The target is a bacterial VOC domain-containing protein.

Target sequence: MIDHLSINVASFERSRDFYDRALGPIGAAMVMVKPEEAGGPPSCGYGRGNKPSFWITQSSSPHSGLHIAFVADKRAGVDAFHRQALEAGGRDNGAPGLRAHYHPNYYAAFVFDPDGNNVEAVCHLPEQAGSE

Starting minibinder sequence: GKTYSIQEYEQDGQPVIWLNRYPSPNPDGLPKEQMKALYRKKIEENKDNEKLRKAFEALLKFVEAQ

This is the structural model for those sequences.
Amino acid sequence: MIDHLSINVASFERSRDFYDRALGPIGAAMVMVKPEEAGGPPSCGYGRGNKPSFWITQSSSPHSGLHIAFVADKRAGVDAFHRQALEAGGRDNGAPGLRAHYHPNYYAAFVFDPDGNNVEAVCHLPEQAGSE
Amino acid sequence: GKTYSIQEYEQDGQPVIWLNRYPSPNPDGLPKEQMKALYRKKIEENKDNEKLRKAFEALLKFVEAQ
Repeated sequence: MIDHLSINVASFERSRDFYDRALGPIGAAMVMVKPEEAGGPPSCGYGRGNKPSFWITQSSSPHSGLHIAFVADKRAGVDAFHRQALEAGGRDNGAPGLRAHYHPNYYAAFVFDPDGNNVEAVCHLPEQAGSE
Repeated sequence: GKTYSIQEYEQDGQPVIWLNRYPSPNPDGLPKEQMKALYRKKIEENKDNEKLRKAFEALLKFVEAQ
């Protein structure tokens, strides 16, 4: 339903390092980049294929207080999202686990990004063999 | 297996240059070493245009870090 989302970040380098680490476990990678020297504010786009669906752009007016949830295909991706985002300097906002008051299989984790946005990874699928 | 391509256009009379990174082989993309060679050629071709030269130097450094 949403084709893409773009947010403003205070520090391109810090937010790129955060999102590189956070989104890798759920299958998204940086697929387009424009450093500052290459025209205007630095920017990059993340996606699962060649099409970016999530963009960050450096701005003196960063977005803050957003809640963004990314789809994970496996619960292990949610676990790794949380671990990797914290290691990249994110701040814990909810450990991986079931949120059954949403839906029986709602498995999610939450981390604040460098600008104070609540970033979530969520898996809606039942637990798979070899996972808890 | 990563490959790369370049996308150039103008916005408000200023050059804008994007690097595309393909996670797997792509007919429109070059391997890392060939993309580095392309950027070195662009740097030399634009040696007298400081803005473009600096843009290609920054993109070369990004590819080198991949």

Every binding outcome here is computed from a predicted structure, and neither structures nor outcomes are measured.

## Variant 1

Q: What do N20->E + Y22->R, both in the binder's second strand, do to the starting design?

A: They are predicted to impair binding. At the start, binder N20 rests against target M32 and binder Y22 against target N50, whereas the variant cannot be placed reliably. Charged side chains may suit these neutral partners poorly, though either edit could be responsible. The starting design remains the running best.

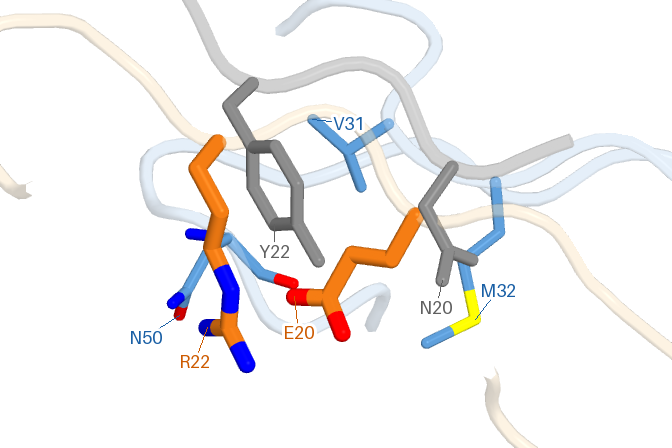
N20->E + Y22->R are shown with target V31, M32 and N50, with old side chains in gray, new ones in orange and target residues in blue. Dashes in these pictures mark polar contacts in a single prediction; the text counts only contacts that most of the models share.

## Variant 2

Q: How does the binder fare with N26->Q + K54->L, in a loop and the second helix respectively?

A: It scores about level with the running best, and neither edit is kept. Binder N26 only grazes target N50, as binder K54 does target E37, so there may be little to lose. The variant's placement is uncertain, leaving its new contacts unknown.

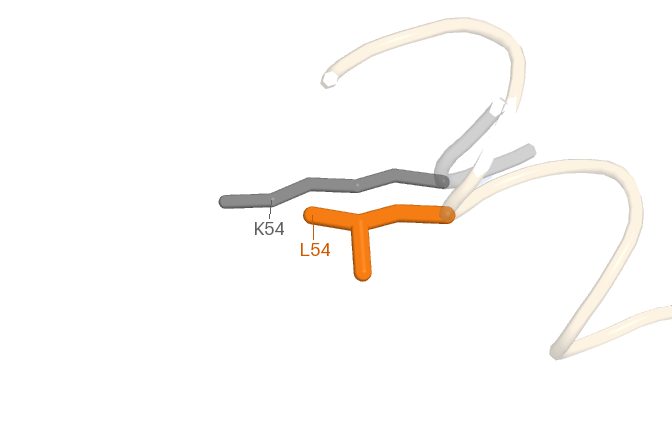
The binder's K54->L edit is shown, with no target residue near enough to draw.

## Variant 3

Q: What follows from L19->Y in the binder's second strand?

A: The variant is predicted to bind worse and is set aside. Binder L19 forms a backbone-to-backbone hydrogen bond with target V33 and also nestles against it. With tyrosine, no dependable binding arrangement emerges. A large, rigid ring may fit beside that valine less easily than leucine does.

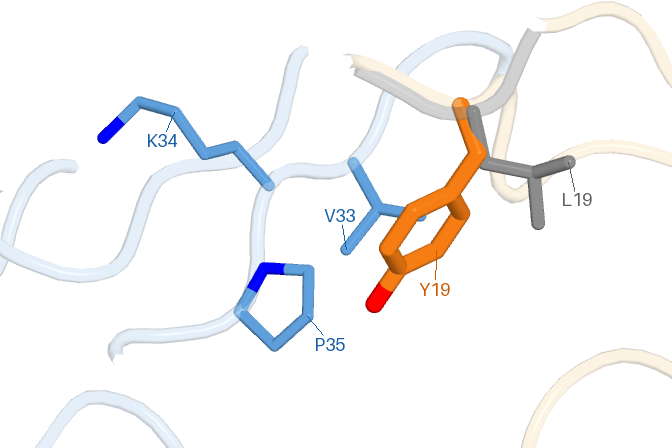
L19->Y is overlaid on the earlier design's pose, beside target V33, K34 and P35.

## Variant 4

Q: Where do Q11->R + S24->K, in the binder's first strand and a loop, leave the design?

A: It scores far above the running best, and both edits are carried forward. Binder position 11 has no stable target contact before or after. Binder S24 has none either, but K24 lies against target G49 and makes a backbone hydrogen bond to target N50. Neighbouring binder P23 also gains contact with target V31 and N50. This extension of the interface suggests that the loop edit matters more, although it is not tested alone.

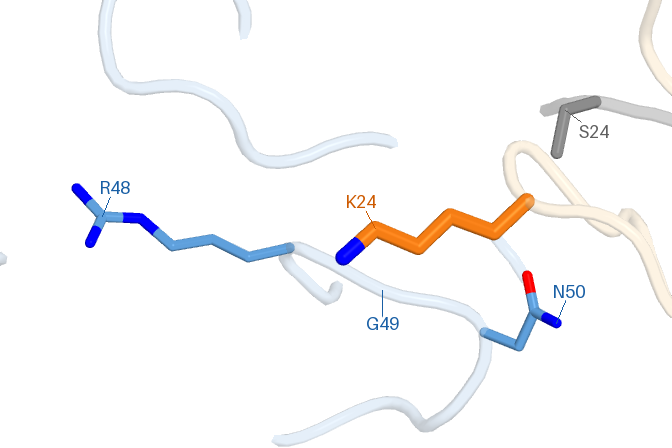
S24->K is shown with target R48, G49 and N50.

## Variant 5

Q: What is the effect of K24->S + A55->F, in the binder's loop and second helix?

A: The result is a large predicted loss, so the running best stands. The edits remove the lysine that meets target G49 and N50 and put a bulky ring where binder A55 touches target A38. The variant has no trustworthy placement. A loosened loop, a crowded helix or both could account for the drop.

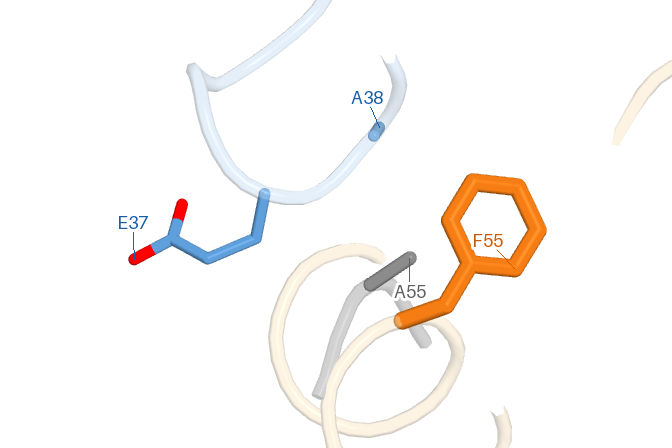
A55->F is overlaid on the earlier design's pose, beside target E37 and A38.

## Variant 6

Q: How do L19->V + L59->P, in the binder's second strand and second helix, compare with the running best?

A: The pair scores far below it and is dropped. Binder L19 sits against target V33, and binder L59 against target P35 and A38, while the variant's contacts cannot be assigned with confidence. Valine has less reach than leucine, and proline lacks the backbone NH that a helix uses for hydrogen bonding. Either could plausibly disturb the fit.

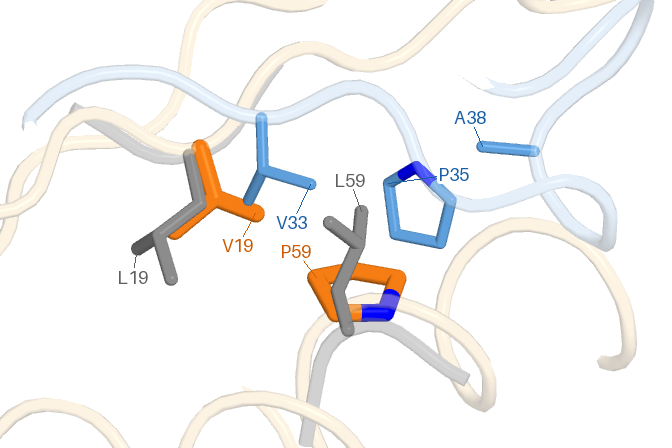
L19->V + L59->P are shown with target V33, P35 and A38.

## Variant 7

Q: What happens with K61->R in the binder's second helix?

A: Predicted binding is essentially unchanged, and the edit is not kept. Binder K61 has no lasting target contact, and arginine merely brushes target E37. Binder L59 also loses its contact with target A38. Exchanging one positive side chain for another at this fringe seems to matter little.

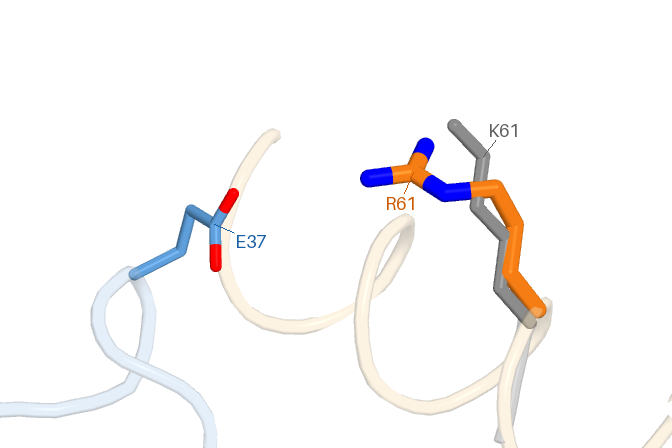
K61->R is shown with target E37.

## Variant 8

Q: How does Y22->K, in the binder's second strand, turn out?

A: It is predicted to impair binding severely, so tyrosine stays. Binder Y22 leans on target N50, and with lysine there the binder finds no well-defined position. The flat ring probably offers a packing surface that a flexible, charged chain cannot. That reading also fits the predicted loss in variant 1, which includes arginine here.

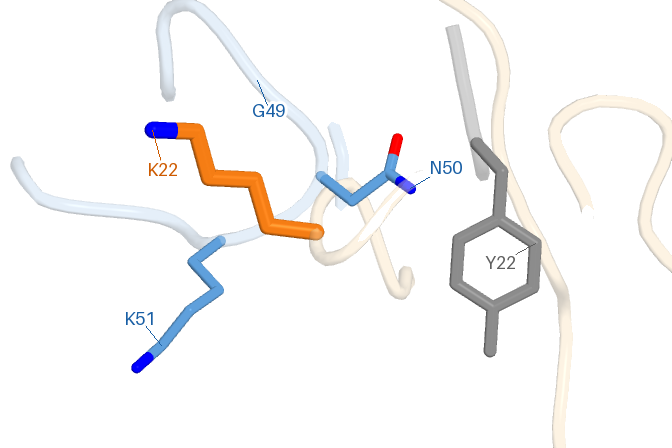
Y22->K is overlaid on the earlier design's pose, beside target G49, N50 and K51.

## Variant 9

Q: What does Q7->V do in the binder's first strand?

A: The variant roughly ties with the running best and is not adopted. The glancing contact of binder Q7 with target M32 disappears, as does the contact between binder L59 and target A38. Neither appears to contribute much.

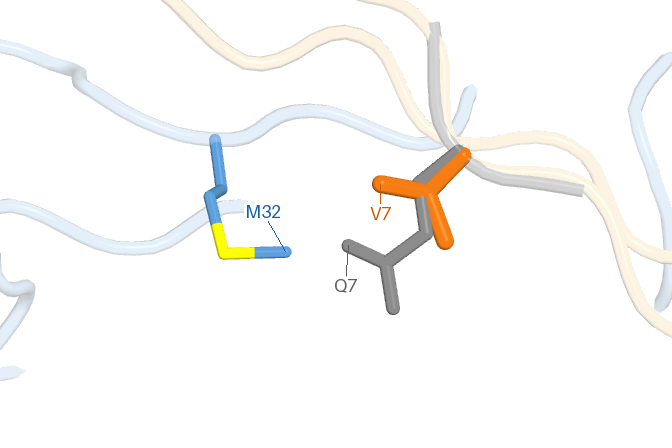
Q7->V is shown with target M32.

## Variant 10

Q: What comes of P23->V, in the loop after the binder's second strand?

A: The edit is predicted to improve binding and joins the running best. Binder P23 touches target V31, G49 and N50. Valine keeps the packing against V31 and G49 and makes a backbone hydrogen bond to N50, although binder L59 loses touch with target A38. Removing proline's ring frees the backbone, which may let the two loops align while the side chain stays small and nonpolar.

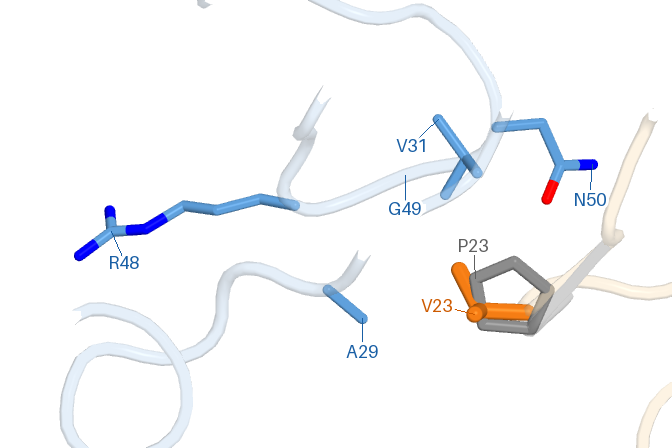
P23->V is shown with target A29, V31, R48, G49 and N50.

## Variant 11

Q: How does the design respond to L19->F in the binder's second strand?

A: It is predicted to bind far worse, and leucine is retained. Binder F19 preserves both the backbone hydrogen bond and the packing with target V33, and binder N20 picks up target M32. However, binder V16 and R21 lose their packing against target K34 and V31 respectively, and binder I17 loses its backbone hydrogen bond with target A38. The ring seems to fit at the expense of the rest of the strand, consistent with tyrosine's poor showing here.

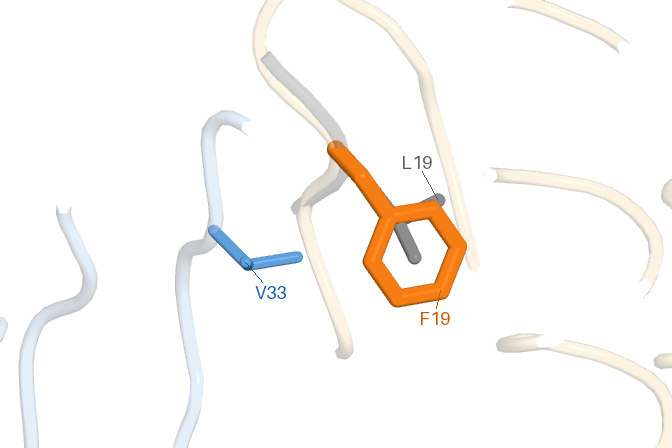
L19->F is shown with target V33.

## Variant 12

Q: What is the outcome of G29->A + K51->R, in a binder loop and the second helix?

A: Together they bring a large predicted loss and are discarded. Binder position 29 has no persistent target contact in either form, and binder position 51 only skims target E37 as lysine or arginine. The contacts do not explain the result. The loop might need a backbone shape that favors glycine, but that is conjecture.

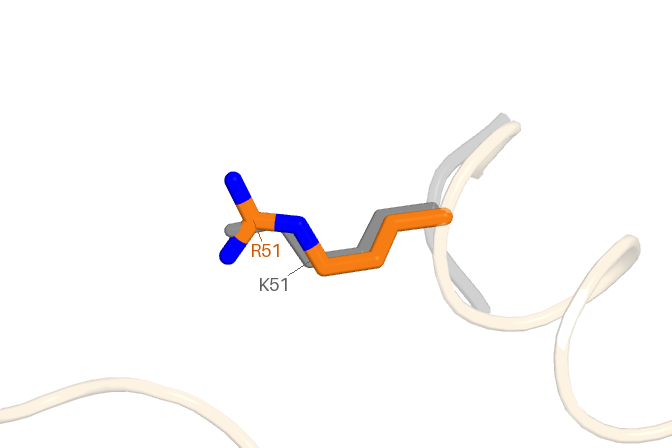
The binder's K51->R edit is shown, with no target residue within drawing range.

## Variant 13

Q: Where does a binder carrying I17->P + K51->W, in its second strand and second helix, stand?

A: It scores far below the running best, and neither edit goes forward. Binder I17 shares a backbone hydrogen bond with target A38, while binder K51 scarcely reaches target E37. The variant yields no reliable complex. Proline could well disrupt the strand's backbone pairing, but a cost from tryptophan cannot be excluded.

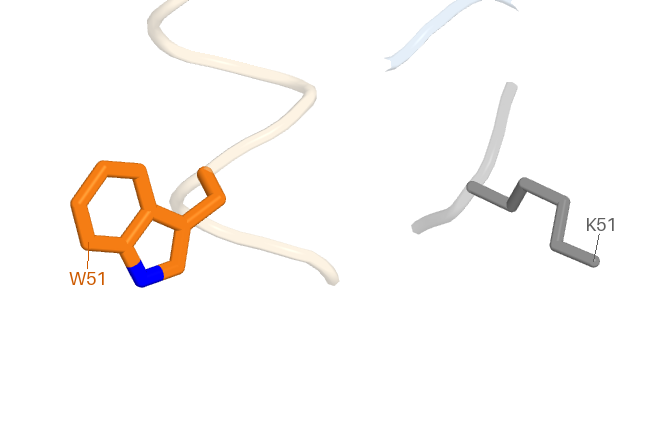
The binder's K51->W edit is overlaid on the earlier design's pose, with no target residue close enough to appear.

## Variant 14

Q: What do W18->F + L59->Y do in the binder's second strand and second helix?

A: They are predicted to impair binding greatly and are left behind. Binder W18 lies among target M32, V33, K34, S43 and W55, and binder L59 meets target P35. Where the variant would sit is unclear. Phenylalanine may underfill the broad tryptophan site, and tyrosine may crowd the helix contact, but the two effects are not separated.

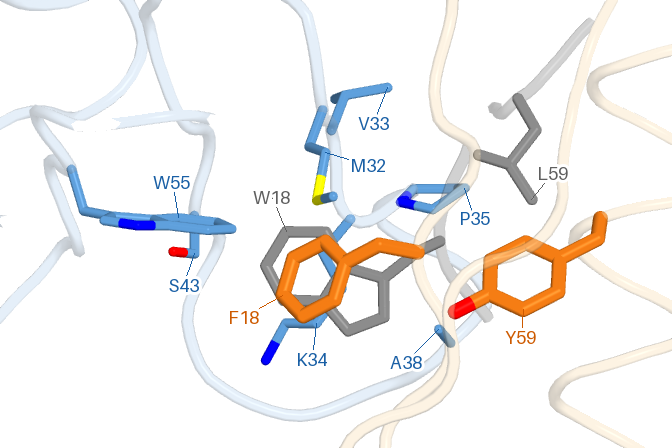
W18->F + L59->Y are shown with target M32, V33, K34, P35, A38, S43 and W55.

## Variant 15

Q: How does Y39->L, in the binder's first helix, affect the design?

A: It gives a predicted gain, and this variant becomes the running best. Neither tyrosine nor leucine makes a consistent target contact here, so the interface offers no explanation. Leucine favors helices and might help the binder's own fold, though this is only an inference.

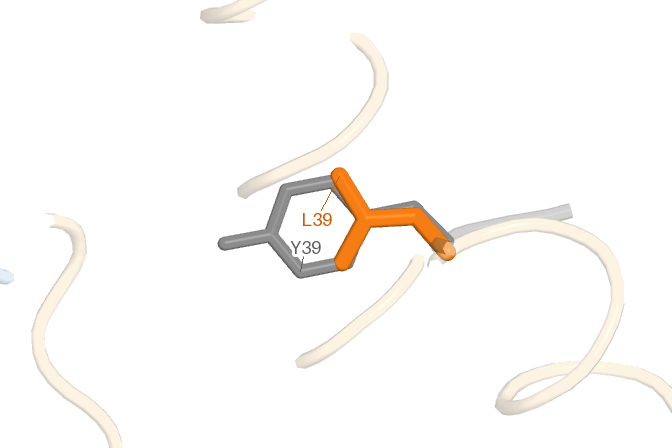
The binder's Y39->L edit is shown, with no target residue near enough to include.

## Variant 16

Q: What results from F62->R in the binder's second helix?

A: The variant is predicted to bind worse, so phenylalanine stays. Binder F62 covers the nonpolar target residues M30 and V33. Arginine keeps only the M30 packing and brings its positive charge close to target R16. Binder R21 also loses its hydrogen bond to the backbone of target M30. Charge repulsion and these lost contacts probably outweigh the new packing of binder K54 and A55 against target E37.

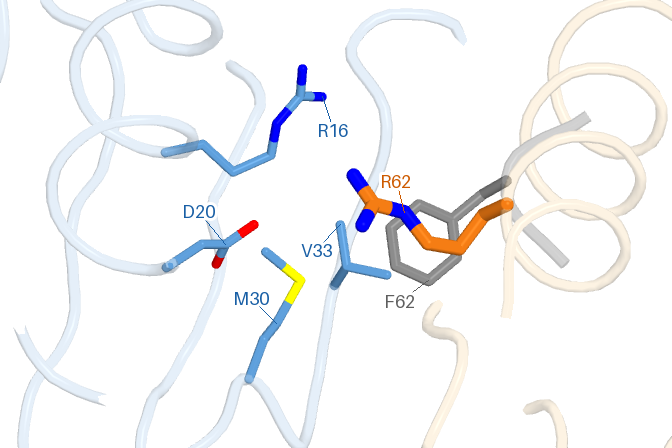
F62->R is shown with target R16, D20, M30 and V33.

## Variant 17

Q: How do W18->Q + A58->F, in the binder's second strand and second helix, perform?

A: The predicted loss is large, and both are rejected. Of the tryptophan's broad set of partners, binder Q18 keeps only target K34. Binder position 58 shifts from target P35 and E37 to target F12 and P35, while binder A55 gains target P35 and binder L59 gains target V33.

Along the strand, binder V16 and L19 lose their packing with target K34 and V33, and binder I17 loses its backbone bond to target A38. The new helix contacts apparently cannot make up for this. As in variant 14, losing tryptophan is a likely but unisolated cause.

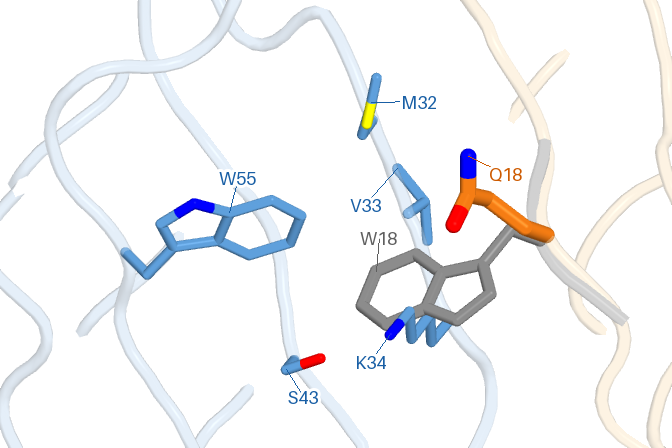
W18->Q is shown with target M32, V33, K34, S43 and W55.

## Variant 18

Q: What does A55->G, in the binder's second helix, mean for the design?

A: Predicted binding stays about the same, and alanine is kept. Binder A55 rests on target A38, whereas glycine only just reaches target E37 and A38. The alanine's methyl group therefore seems to add little.

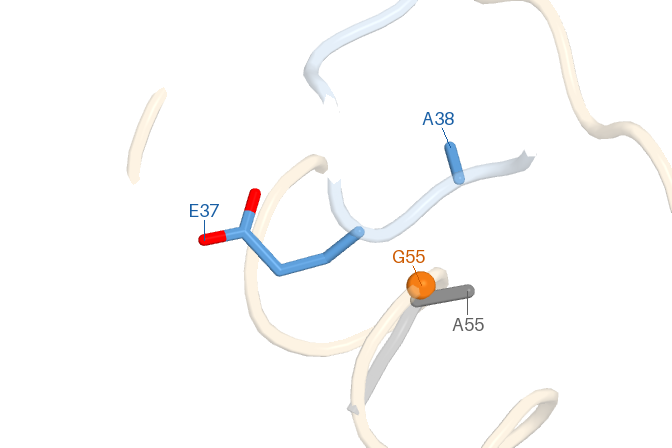
A55->G is shown with target E37 and A38.

## The final design and what the target wants

The overall best is variant 15, which carries Q11->R + P23->V + S24->K + Y39->L. It scores far above the starting design, and its interface is predicted with confidence.

Final sequence: GKTYSIQEYERDGQPVIWLNRYVKPNPDGLPKEQMKALLRKKIEENKDNEKLRKAFEALLKFVEAQ

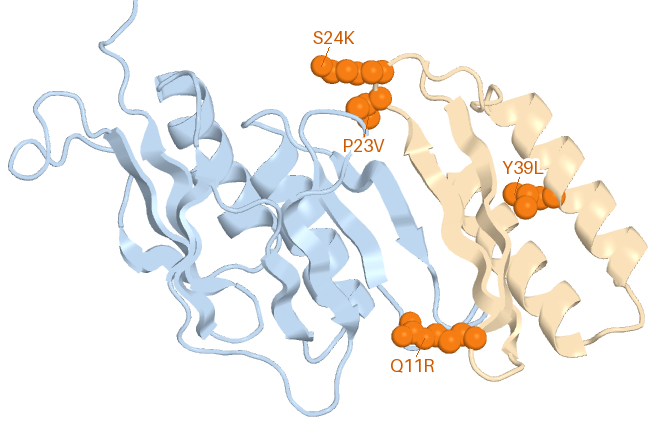
The whole final complex is shown with the target in pale blue, the binder in pale orange and side chains that differ from the start as orange spheres.

The predictions favor a binder strand that pairs with the target's backbone, with binder I17, L19 and R21 hydrogen-bonded to target A38, V33 and V31 respectively. On that strand they favor tryptophan at 18 for its broad contact, leucine at 19, and tyrosine at 22 against target N50. In the following binder loop, valine at 23 and lysine at 24 engage target G49 and N50, although the lysine's benefit is seen only alongside Q11->R.

The binder's second helix adds nonpolar packing, with A58 and L59 against target P35 and F62 against target M30 and V33. Alanine and glycine serve about equally at binder position 55, and leucine is favored over tyrosine at position 39, away from the interface.

Single edits to the binder argue against aromatic rings at 19, lysine at 22 and arginine at 62. Paired edits warn, less conclusively, against replacing W18, placing proline at 17 or 59, adding bulky rings at 55, 58 or 59, and combining G29->A + K51->R.